The target was a PKD domain-containing protein from Pimelobacter.

Target sequence: MRHTGAGGGGGDSPSASAPSAPAIILGAGACGAADGLADAIRGASEATFCPGTTPTQPTLTLADIRRAFAELPLPTPTLVIQPPDGVTLVNFDTNFYTAHTAPLTRTVTLLGQRVTIRATPAAYTWTYGDGAARTTADPGAPYPDLRVTHRYERKGVYRARLAVTYDGSYRVGQGGPWRAIPGRVTVAGAPQGLRAVEATPTLVGY

Starting nanobody, numbered sequentially along the chain: DVQLQESGGGLVQAGGSLRLSCAASGSILDMMNVGWWRQAPGKEREFVARIFNNGLSYLADSVKGRFTISIDSAENTLALQMNRLKPEDTAVYYCFAFRGRNYWGQGTQVTVSS

A model of the two together, with the target as the first chain:
Amino acid sequence: MRHTGAGGGGGDSPSASAPSAPAIILGAGACGAADGLADAIRGASEATFCPGTTPTQPTLTLADIRRAFAELPLPTPTLVIQPPDGVTLVNFDTNFYTAHTAPLTRTVTLLGQRVTIRATPAAYTWTYGDGAARTTADPGAPYPDLRVTHRYERKGVYRARLAVTYDGSYRVGQGGPWRAIPGRVTVAGAPQGLRAVEATPTLVGY
Amino acid sequence: DVQLQESGGGLVQAGGSLRLSCAASGSILDMMNVGWWRQAPGKEREFVARIFNNGLSYLADSVKGRFTISIDSAENTLALQMNRLKPEDTAVYYCFAFRGRNYWGQGTQVTVSS
């Protein structure tokens, strides 16, 4: 009497509350095929048994991985606006950027298997609060390198916002290849207040 | 690494004028904006005026029409001309500049007596 198939530690199903906890690697199953003489087994020669093993080992699906990616606790993006004190001029190139550009890697346990998910920033959506929006691959840059700018055409109070869209990839086990996760995840940051004011021309002596 | 030093503060009667100056050790023209803030005793620091790197200025409503902000690029100085001064203008006046971070002067006292 011998165990065959995948034995597994008791991993939880991953959930939104499953941060980068170490995955339990599901090795070979706990149950192997019977090794003894198969004389008790004609056409079905497997005297297979596993305490706590199942012949229907759970199969990790792409849907399981996509769900884990969608529930990954990704950091809230930080929007930086320049000038930094919440005031810009009408028709001034107001600068927008974020330092949140690095990929994030988390390891989760799905159906007893260790899965590493990598979330990579792929797009930045800037909502300026005046009805305009822009999506860029560029995260912007601090002054003087103005890469993402917006001009407010009227005085007013606006709420600007950054959302980051991530591509996902995953790896099963320690050395498996990275594979794409279909579907993207978008995380929106908190809005940031900004007032556009009308300028007074600077008079140069008369 | 920009250092700012204010001058031109003092005591003046209401209705009078003062001109504040701010000397800078780095190029004012390289800043995204430069300007003035003030702090009265027991109050929070408040904005007074600024010049943006496009040459346009913005002044607080309480000083519009009375104060004028300017840059002397040859001297690398920022100035605040304050006319028709009121007792409410009494404060320590701070020069500031922004490029990636804020730079502040030490402040100069302006006192307006009635």
């Amino acid at each position: 009497m011998r165990h065959t198939g995948a034995g597994g530690g008791g991993g939880d199903s991953p959930s939104a509350s499953a941060p980068s906890a170490p995955a339990i690697i599901l090795g070979a199953g706990a149950c192997g095929a019977a090794d003894g003489l198969a004389d008790a087994i004609r056409g079905a020669s497997e005297a297979t048994f596993c305490p706590g093993t199942t012949p229907t080992q759970p199969t990790l699906t792409l849907a399981d991985i996509r769900r884990a990616f969608a529930e990954l606790p990704l950091p809230t993006p930080t929007l930086v606006i320049q000038p930094p004190d919440g005031v810009t001029l009408v028709n001034f190139d107001t600068n927008f950027y974020t330092a949140h550009t690095a990929p994030l890697t988390r390891t989760v346990t799905l159906l007893g298997q260790r899965v590493t998910i990598r979330a990579t920033p792929a797009a930045y959506t800037w909502t300026y609060g005046d009805g305009a929006a822009r999506t860029t691959a560029d995260p912007g840059a601090p002054y003087p390198d103005l890469r993402v700018t917006h001009r407010y055409e009227r005085k007013g109070v606006y709420r600007a916002r950054l959302a980051v869209t991530y591509d996902g990839s995953y790896r099963v086990g320690q050395g498996g290849p990275w594979r794409a996760i279909p579907g993207r995840v978008t995380v929106a940051g908190a809005p940031q207040g900004l007032r556009a004011v009308e300028a007074t021309p600077t008079l140069v002596g008369y | 690494d920009v250092q700012l030093q204010e001058s031109g503060g003092g005591l003046v009667q209401a209705g009078g004028s003062l001109r504040l100056s701010c000397a800078a050790s780095g190029s004012i023209l390289d800043m995204m904006n430069v300007g003035w803030w003030r702090q009265a005793p027991g109050k929070e620091r408040e904005f007074v005026a600024r010049i943006f790197n496009n040459g346009l200025s913005y002044l607080a409503d309480s000083v519009k029409g009375r104060f004028t902000i300017s840059i002397d690029s040859a001297e690398n100085t920022l100035a605040l001309q304050m006319n028709r001064l009121k007792p409410e203008d009494t404060a320590v006046y701070y020069c500031f500049a922004f490029r990636g971070r804020n730079y502040w002067g030490q402040g100069t006292q302006v006192t307006v007596s009635s």

All structures and binding effects described here were computed, and none was measured.

The D30W + N54I mutant was predicted to bind far more weakly than the starting design, which served as the reference. In the reference, Asp30 of CDR1 hydrogen-bonded through its backbone to target Tyr143, and Asn54 of CDR2 lay against target Phe92. The mutant could not be placed on the target with confidence. A backbone bond can survive a change of side chain, but a bulky indole or a branched isoleucine may have distorted the loop that carried it. Neither mutation could be blamed individually.

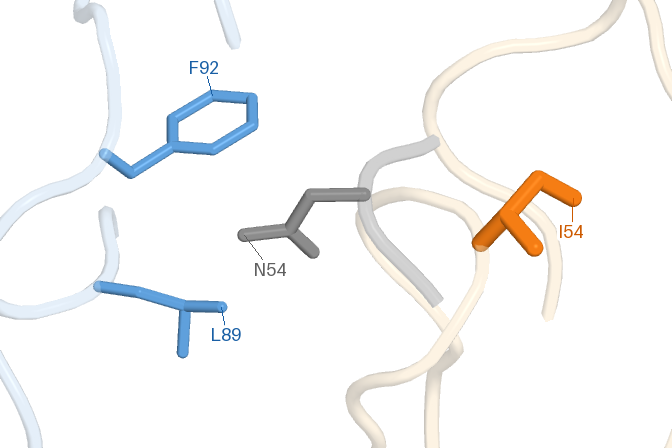
N54I laid onto the reference pose near target Leu89 and Phe92, with the old side chain in gray, the new one in orange and target residues in blue. Here and below, any dashes link polar atoms that lie close in one sampled model; only those that persist from model to model count as bonds in the text.

By the model's reckoning, M32S + S57Q made a much weaker binder than the reference. Met32 of CDR1 had nestled among target Gln82, Pro83, Phe92 and Tyr143. Ser57 of CDR2 had paired backbone to backbone with target Thr200 and made further hydrogen bonds to that residue's backbone and to Thr202. No reliable binding mode emerged for the mutant. Serine was probably too short and polar to replace methionine, although the longer glutamine may also have upset the bonds at position 57.

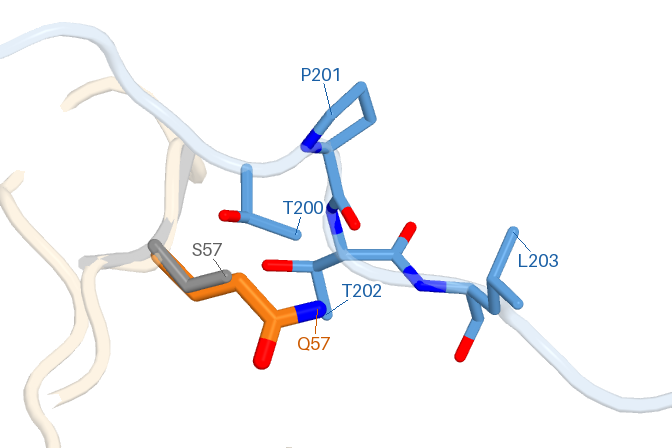
S57Q superimposed on the reference pose, beside target Thr200, Pro201 and Thr202.

For M32I alone, predicted binding fell steeply, and the nanobody's position again became uncertain. Isoleucine preserved the hydrophobic character of Met32, so greasiness alone was evidently insufficient. Methionine is unbranched and flexible, which probably let it reach between the target's Pro83, Phe92 and Tyr143 rings, whereas isoleucine is shorter and carries its bulk next to the backbone.

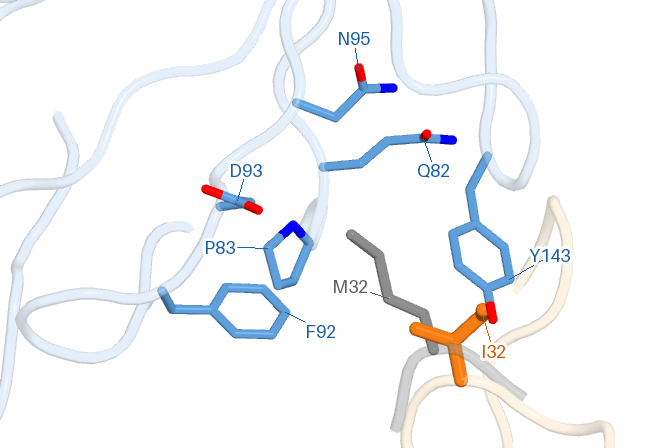
M32I laid onto the reference pose among target Gln82, Pro83, Phe92 and Tyr143.

The G55L + F98Y mutant counted as a heavy loss in modelled binding. Gly55 of CDR2 had offered a backbone hydrogen bond to target Thr202, while Phe98 of CDR3 had rested on target Gln82 and Pro84. The mutant gave no trustworthy complex to inspect. Glycine permits turn conformations that leucine adopts poorly, and tyrosine adds a hydroxyl that needs room and a partner, so either change could have been responsible.

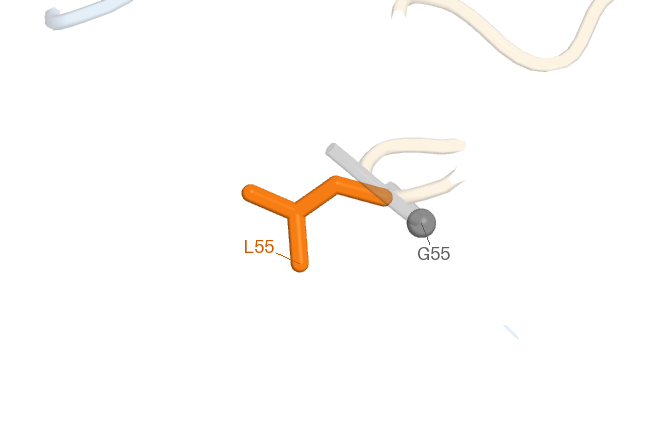
G55L superimposed on the reference pose, with no target residue close enough to be drawn.

With F52Y + L56F, the modelled complex seemed about as tightly bound as the reference. Tyr52 kept the contacts of Phe52 with target Pro83, Leu89 and Phe92 and added a hydrogen bond to the backbone of target Val87. Phe56, also in CDR2, touched target Ala199 and Pro201 as leucine had, and reached Thr200 as well. The pair was accommodated, but the extra contacts brought no clear gain, perhaps because a new hydrogen bond must repay the cost of displacing water. The starting design remained the reference.

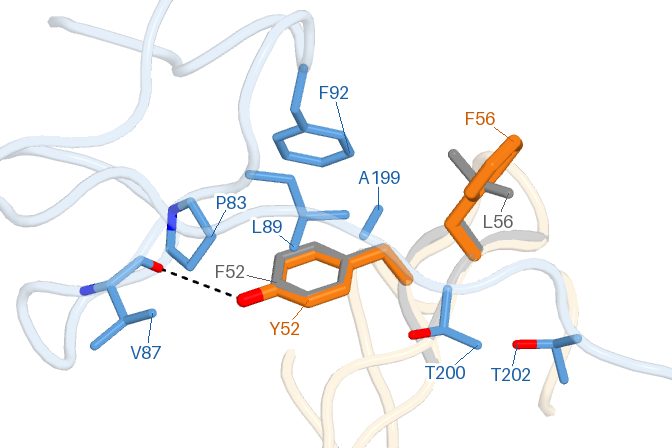
F52Y + L56F with target Pro83, Val87, Leu89, Phe92, Ala199 and Thr200.

When the binder took on M32I + N33F, the result was a large predicted loss of binding, with no well-defined placement on the target. Asn33 of CDR1 had only grazed target Pro83, while Met32 had been in contact with that proline and its neighbours. Since M32I had been very damaging by itself, this mutant showed only that phenylalanine at 33 did not rescue it.

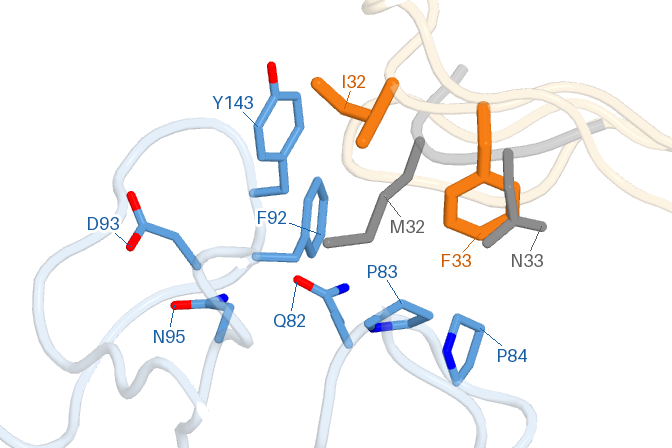
M32I + N33F with target Gln82, Pro83, Pro84, Phe92 and Tyr143.

The S57R + R101G mutant was computed to be a stronger binder and became the reference. Arg57 gave up the serine's additional hydrogen bonds to target Thr200 and Thr202 but kept the backbone pairing with Thr200. Nearby, binder Leu59 gained a backbone hydrogen bond to Thr200, framework Lys64 came to rest against the same threonine, and Leu56 reached target Leu89. Binder Phe52 lost touch with target Pro83. Position 101 in CDR3 had no lasting contact as either arginine or glycine. The pattern suggested that CDR2 had settled differently along the Thr200 loop, though the gain could not be assigned to either mutation alone.

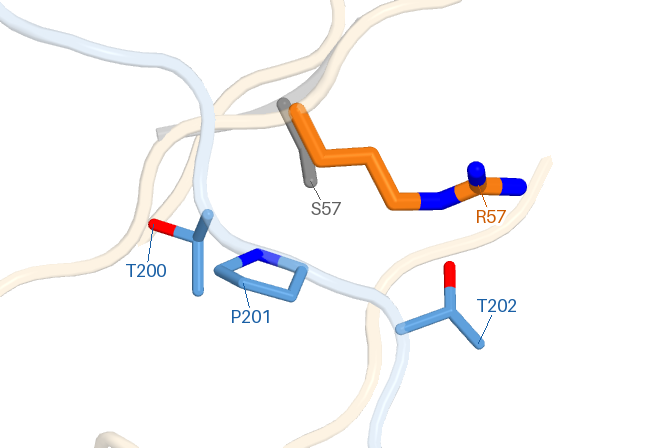
S57R beside target Thr200, Pro201 and Thr202.

In the model's estimate, R50H + Y58Q bound far more weakly than this reference. Both positions lay in CDR2, where Arg50 had formed a salt bridge with target Asp85 and Tyr58 had covered the target's strand residues Val87 and Val197. The mutant found no convincing orientation. Histidine is shorter than arginine and mostly uncharged at neutral pH, and glutamine lacks a flat ring to lay over valines, so an ionic and a hydrophobic contact may have failed together.

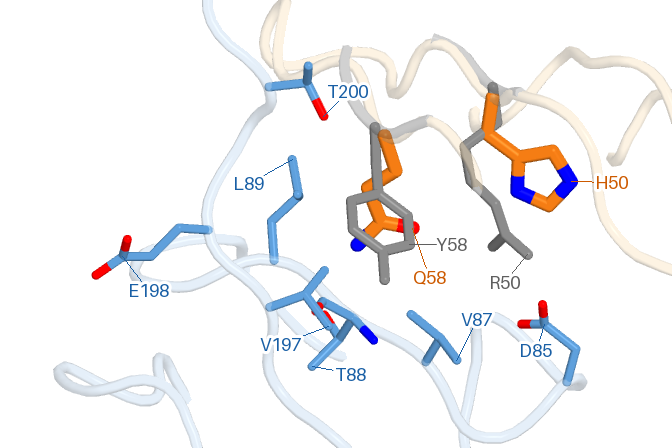
R50H + Y58Q laid onto the reference pose near target Asp85, Val87 and Val197.

For D30G + L59S, expected binding dropped sharply, and the arrangement of the complex was left unresolved. Both original residues had used their backbones, Asp30 bonding to target Tyr143 and Leu59 to target Thr200, against which it also packed. Glycine may have made CDR1 too flexible, or serine may have removed the nonpolar support for the Thr200 bond.

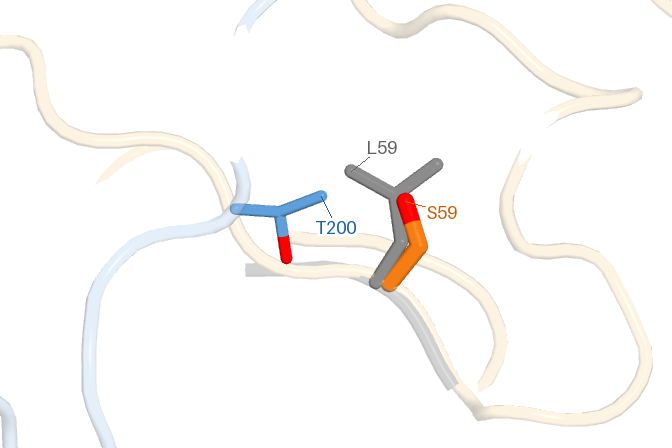
L59S superimposed on the reference pose beside target Thr200.

The M31F + N54G mutant amounted to a severe setback in predicted binding and yielded no dependable model of the complex. Met31 of CDR1 had merely brushed target Tyr143, whereas Asn54 had leaned on target Phe92. Glycine left no side chain for that contact, and a rigid ring at 31 might have disturbed CDR1. Both mutants lacking Asn54 had now fared badly, but each carried a second mutation, so its importance remained an inference.

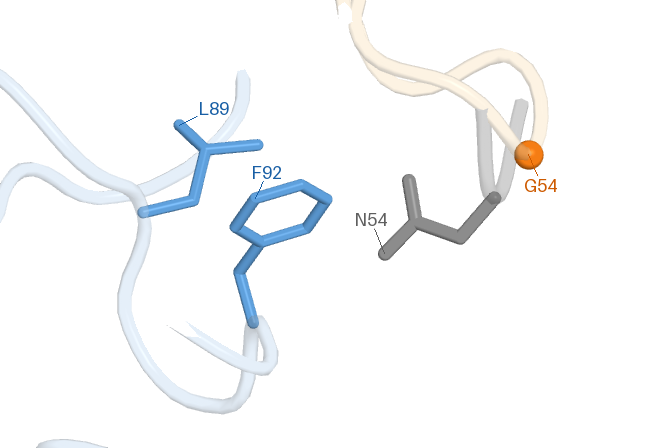
N54G near target Leu89 and Phe92.

With F52L, the computed complex seemed much more loosely bound, and its geometry could no longer be trusted. In the reference, Phe52 lay against target Leu89 and Phe92. Leucine is also hydrophobic, but it is smaller and has no aromatic face. Together with the earlier tolerance of tyrosine, this suggested that the patch called for a ring at position 52.

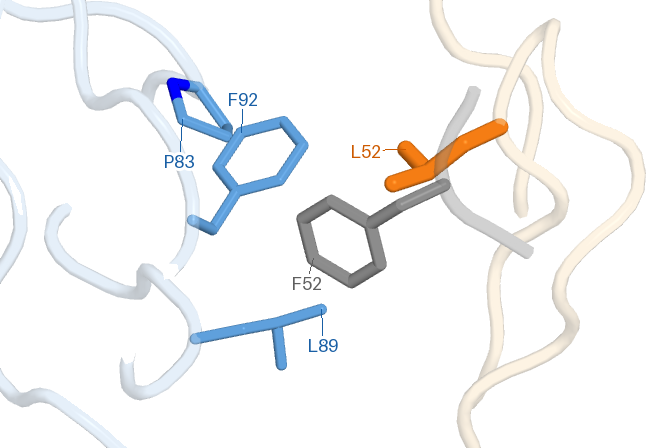
F52L with target Pro83, Leu89 and Phe92.

When G100R + N102S was introduced into CDR3, the result was an improvement in predicted binding, and the mutant became the reference. Gly100 had scarcely reached target Gln82 and Tyr143, whereas Arg100 extended to a salt bridge with target Asp145. Position 102 only skimmed target Pro84 before and after. The new charge pair was the most visible explanation, but the arginine was never tested apart from the serine.

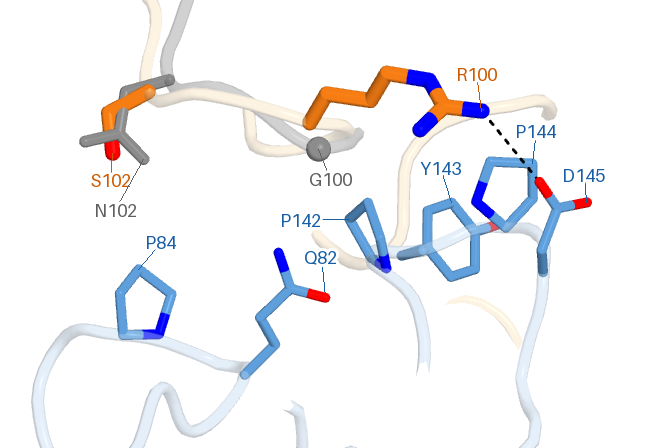
G100R + N102S with target Gln82, Pro84, Tyr143 and Asp145.

The N33L mutant was predicted to be a stronger binder still and replaced the reference in turn. Where Asn33 had made only glancing contact with target Pro83, leucine packed against it. A proline ring offers a nonpolar surface and no hydrogen-bond donor, so it probably suited a hydrocarbon side chain better than an amide. Here the gain belonged to a single mutation.

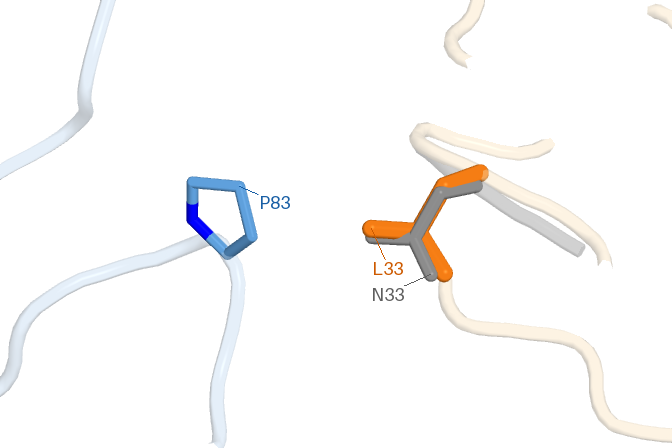
N33L beside target Pro83.

According to the model, R50F was a far weaker binder than the reference. The salt bridge from Arg50 to target Asp85 disappeared, and phenylalanine made no stable contact in its place. This single change suggested that the aspartate needed a long, positively charged partner, consistent with the earlier result for the mutant containing His50.

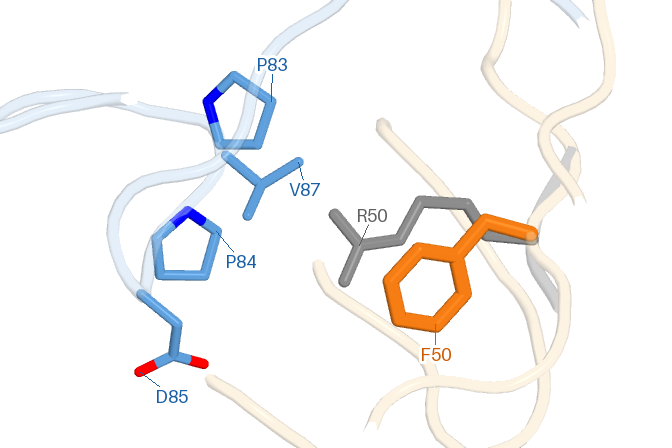
R50F with target Pro83, Pro84, Asp85 and Val87.

For M32F + R50H, computed binding went down steeply, and no credible complex was obtained. The mutant altered two sensitive sites, the fit of Met32 among target Gln82, Pro83, Phe92 and Tyr143 and the pairing of Arg50 with target Asp85. Phenylalanine may have been too rigid for the first and histidine too short and weakly charged for the second, but their effects could not be separated.

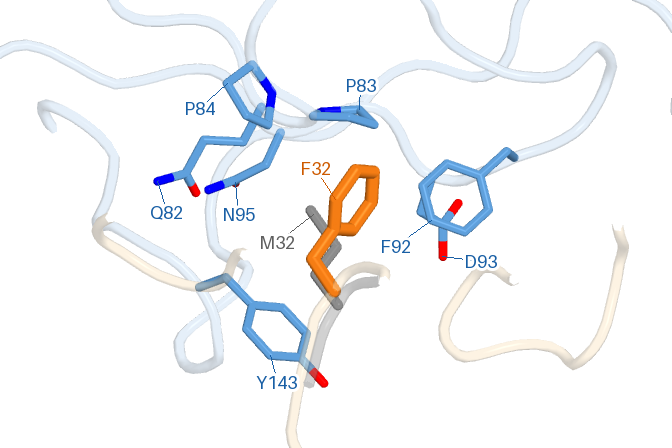
M32F laid onto the reference pose among target Gln82, Pro83, Phe92 and Tyr143.

The best design overall carried N33L + S57R + G100R + N102S + R101G and was predicted to bind far better than the starting nanobody, with a confidently modelled interface. The salt bridge from Arg100 to target Asp145 was not among its final contacts, which left the role of that bridge in doubt.

Final sequence: DVQLQESGGGLVQAGGSLRLSCAASGSILDMMLVGWWRQAPGKEREFVARIFNNGLRYLADSVKGRFTISIDSAENTLALQMNRLKPEDTAVYYCFAFRRGSYWGQGTQVTVSS

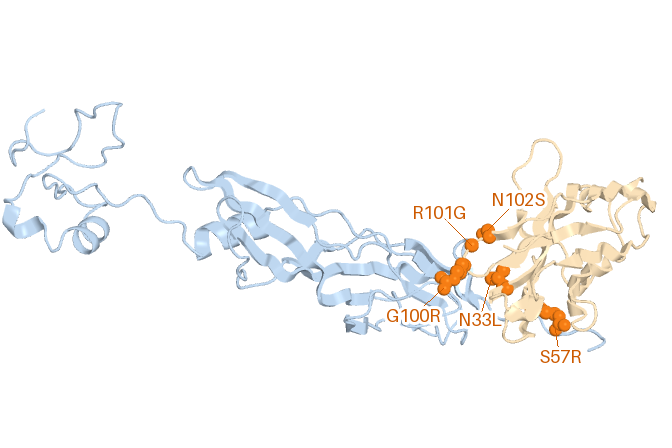
The final complex, with the target in pale blue, the binder in pale orange and side chains that differ from the start as orange spheres.

Taken together, the predictions favored a binder that covered the target's Pro83, Leu89, Phe92 and Tyr143 with well-fitted side chains: a flexible methionine at 32, leucine at 33 and an aromatic ring at 52. They also favored arginine at 50 opposite target Asp85, and backbone hydrogen bonds from binder positions 57 and 59 to target Thr200, with the serine hydroxyl at 57 dispensable. Arginine at 100 was a plausible but less certain asset.

The binder's Asp30 and Asn53 bonded to target Tyr143, Asn54 met Phe92, Tyr58 covered Val197, and Phe98 and Arg99 rested on Pro84 and Pro144 respectively. None of these was mutated alone, so keeping them was the cautious choice. The clearest changes to avoid were isoleucine at 32, the smaller, nonaromatic leucine at 52 and loss of the positive charge at 50.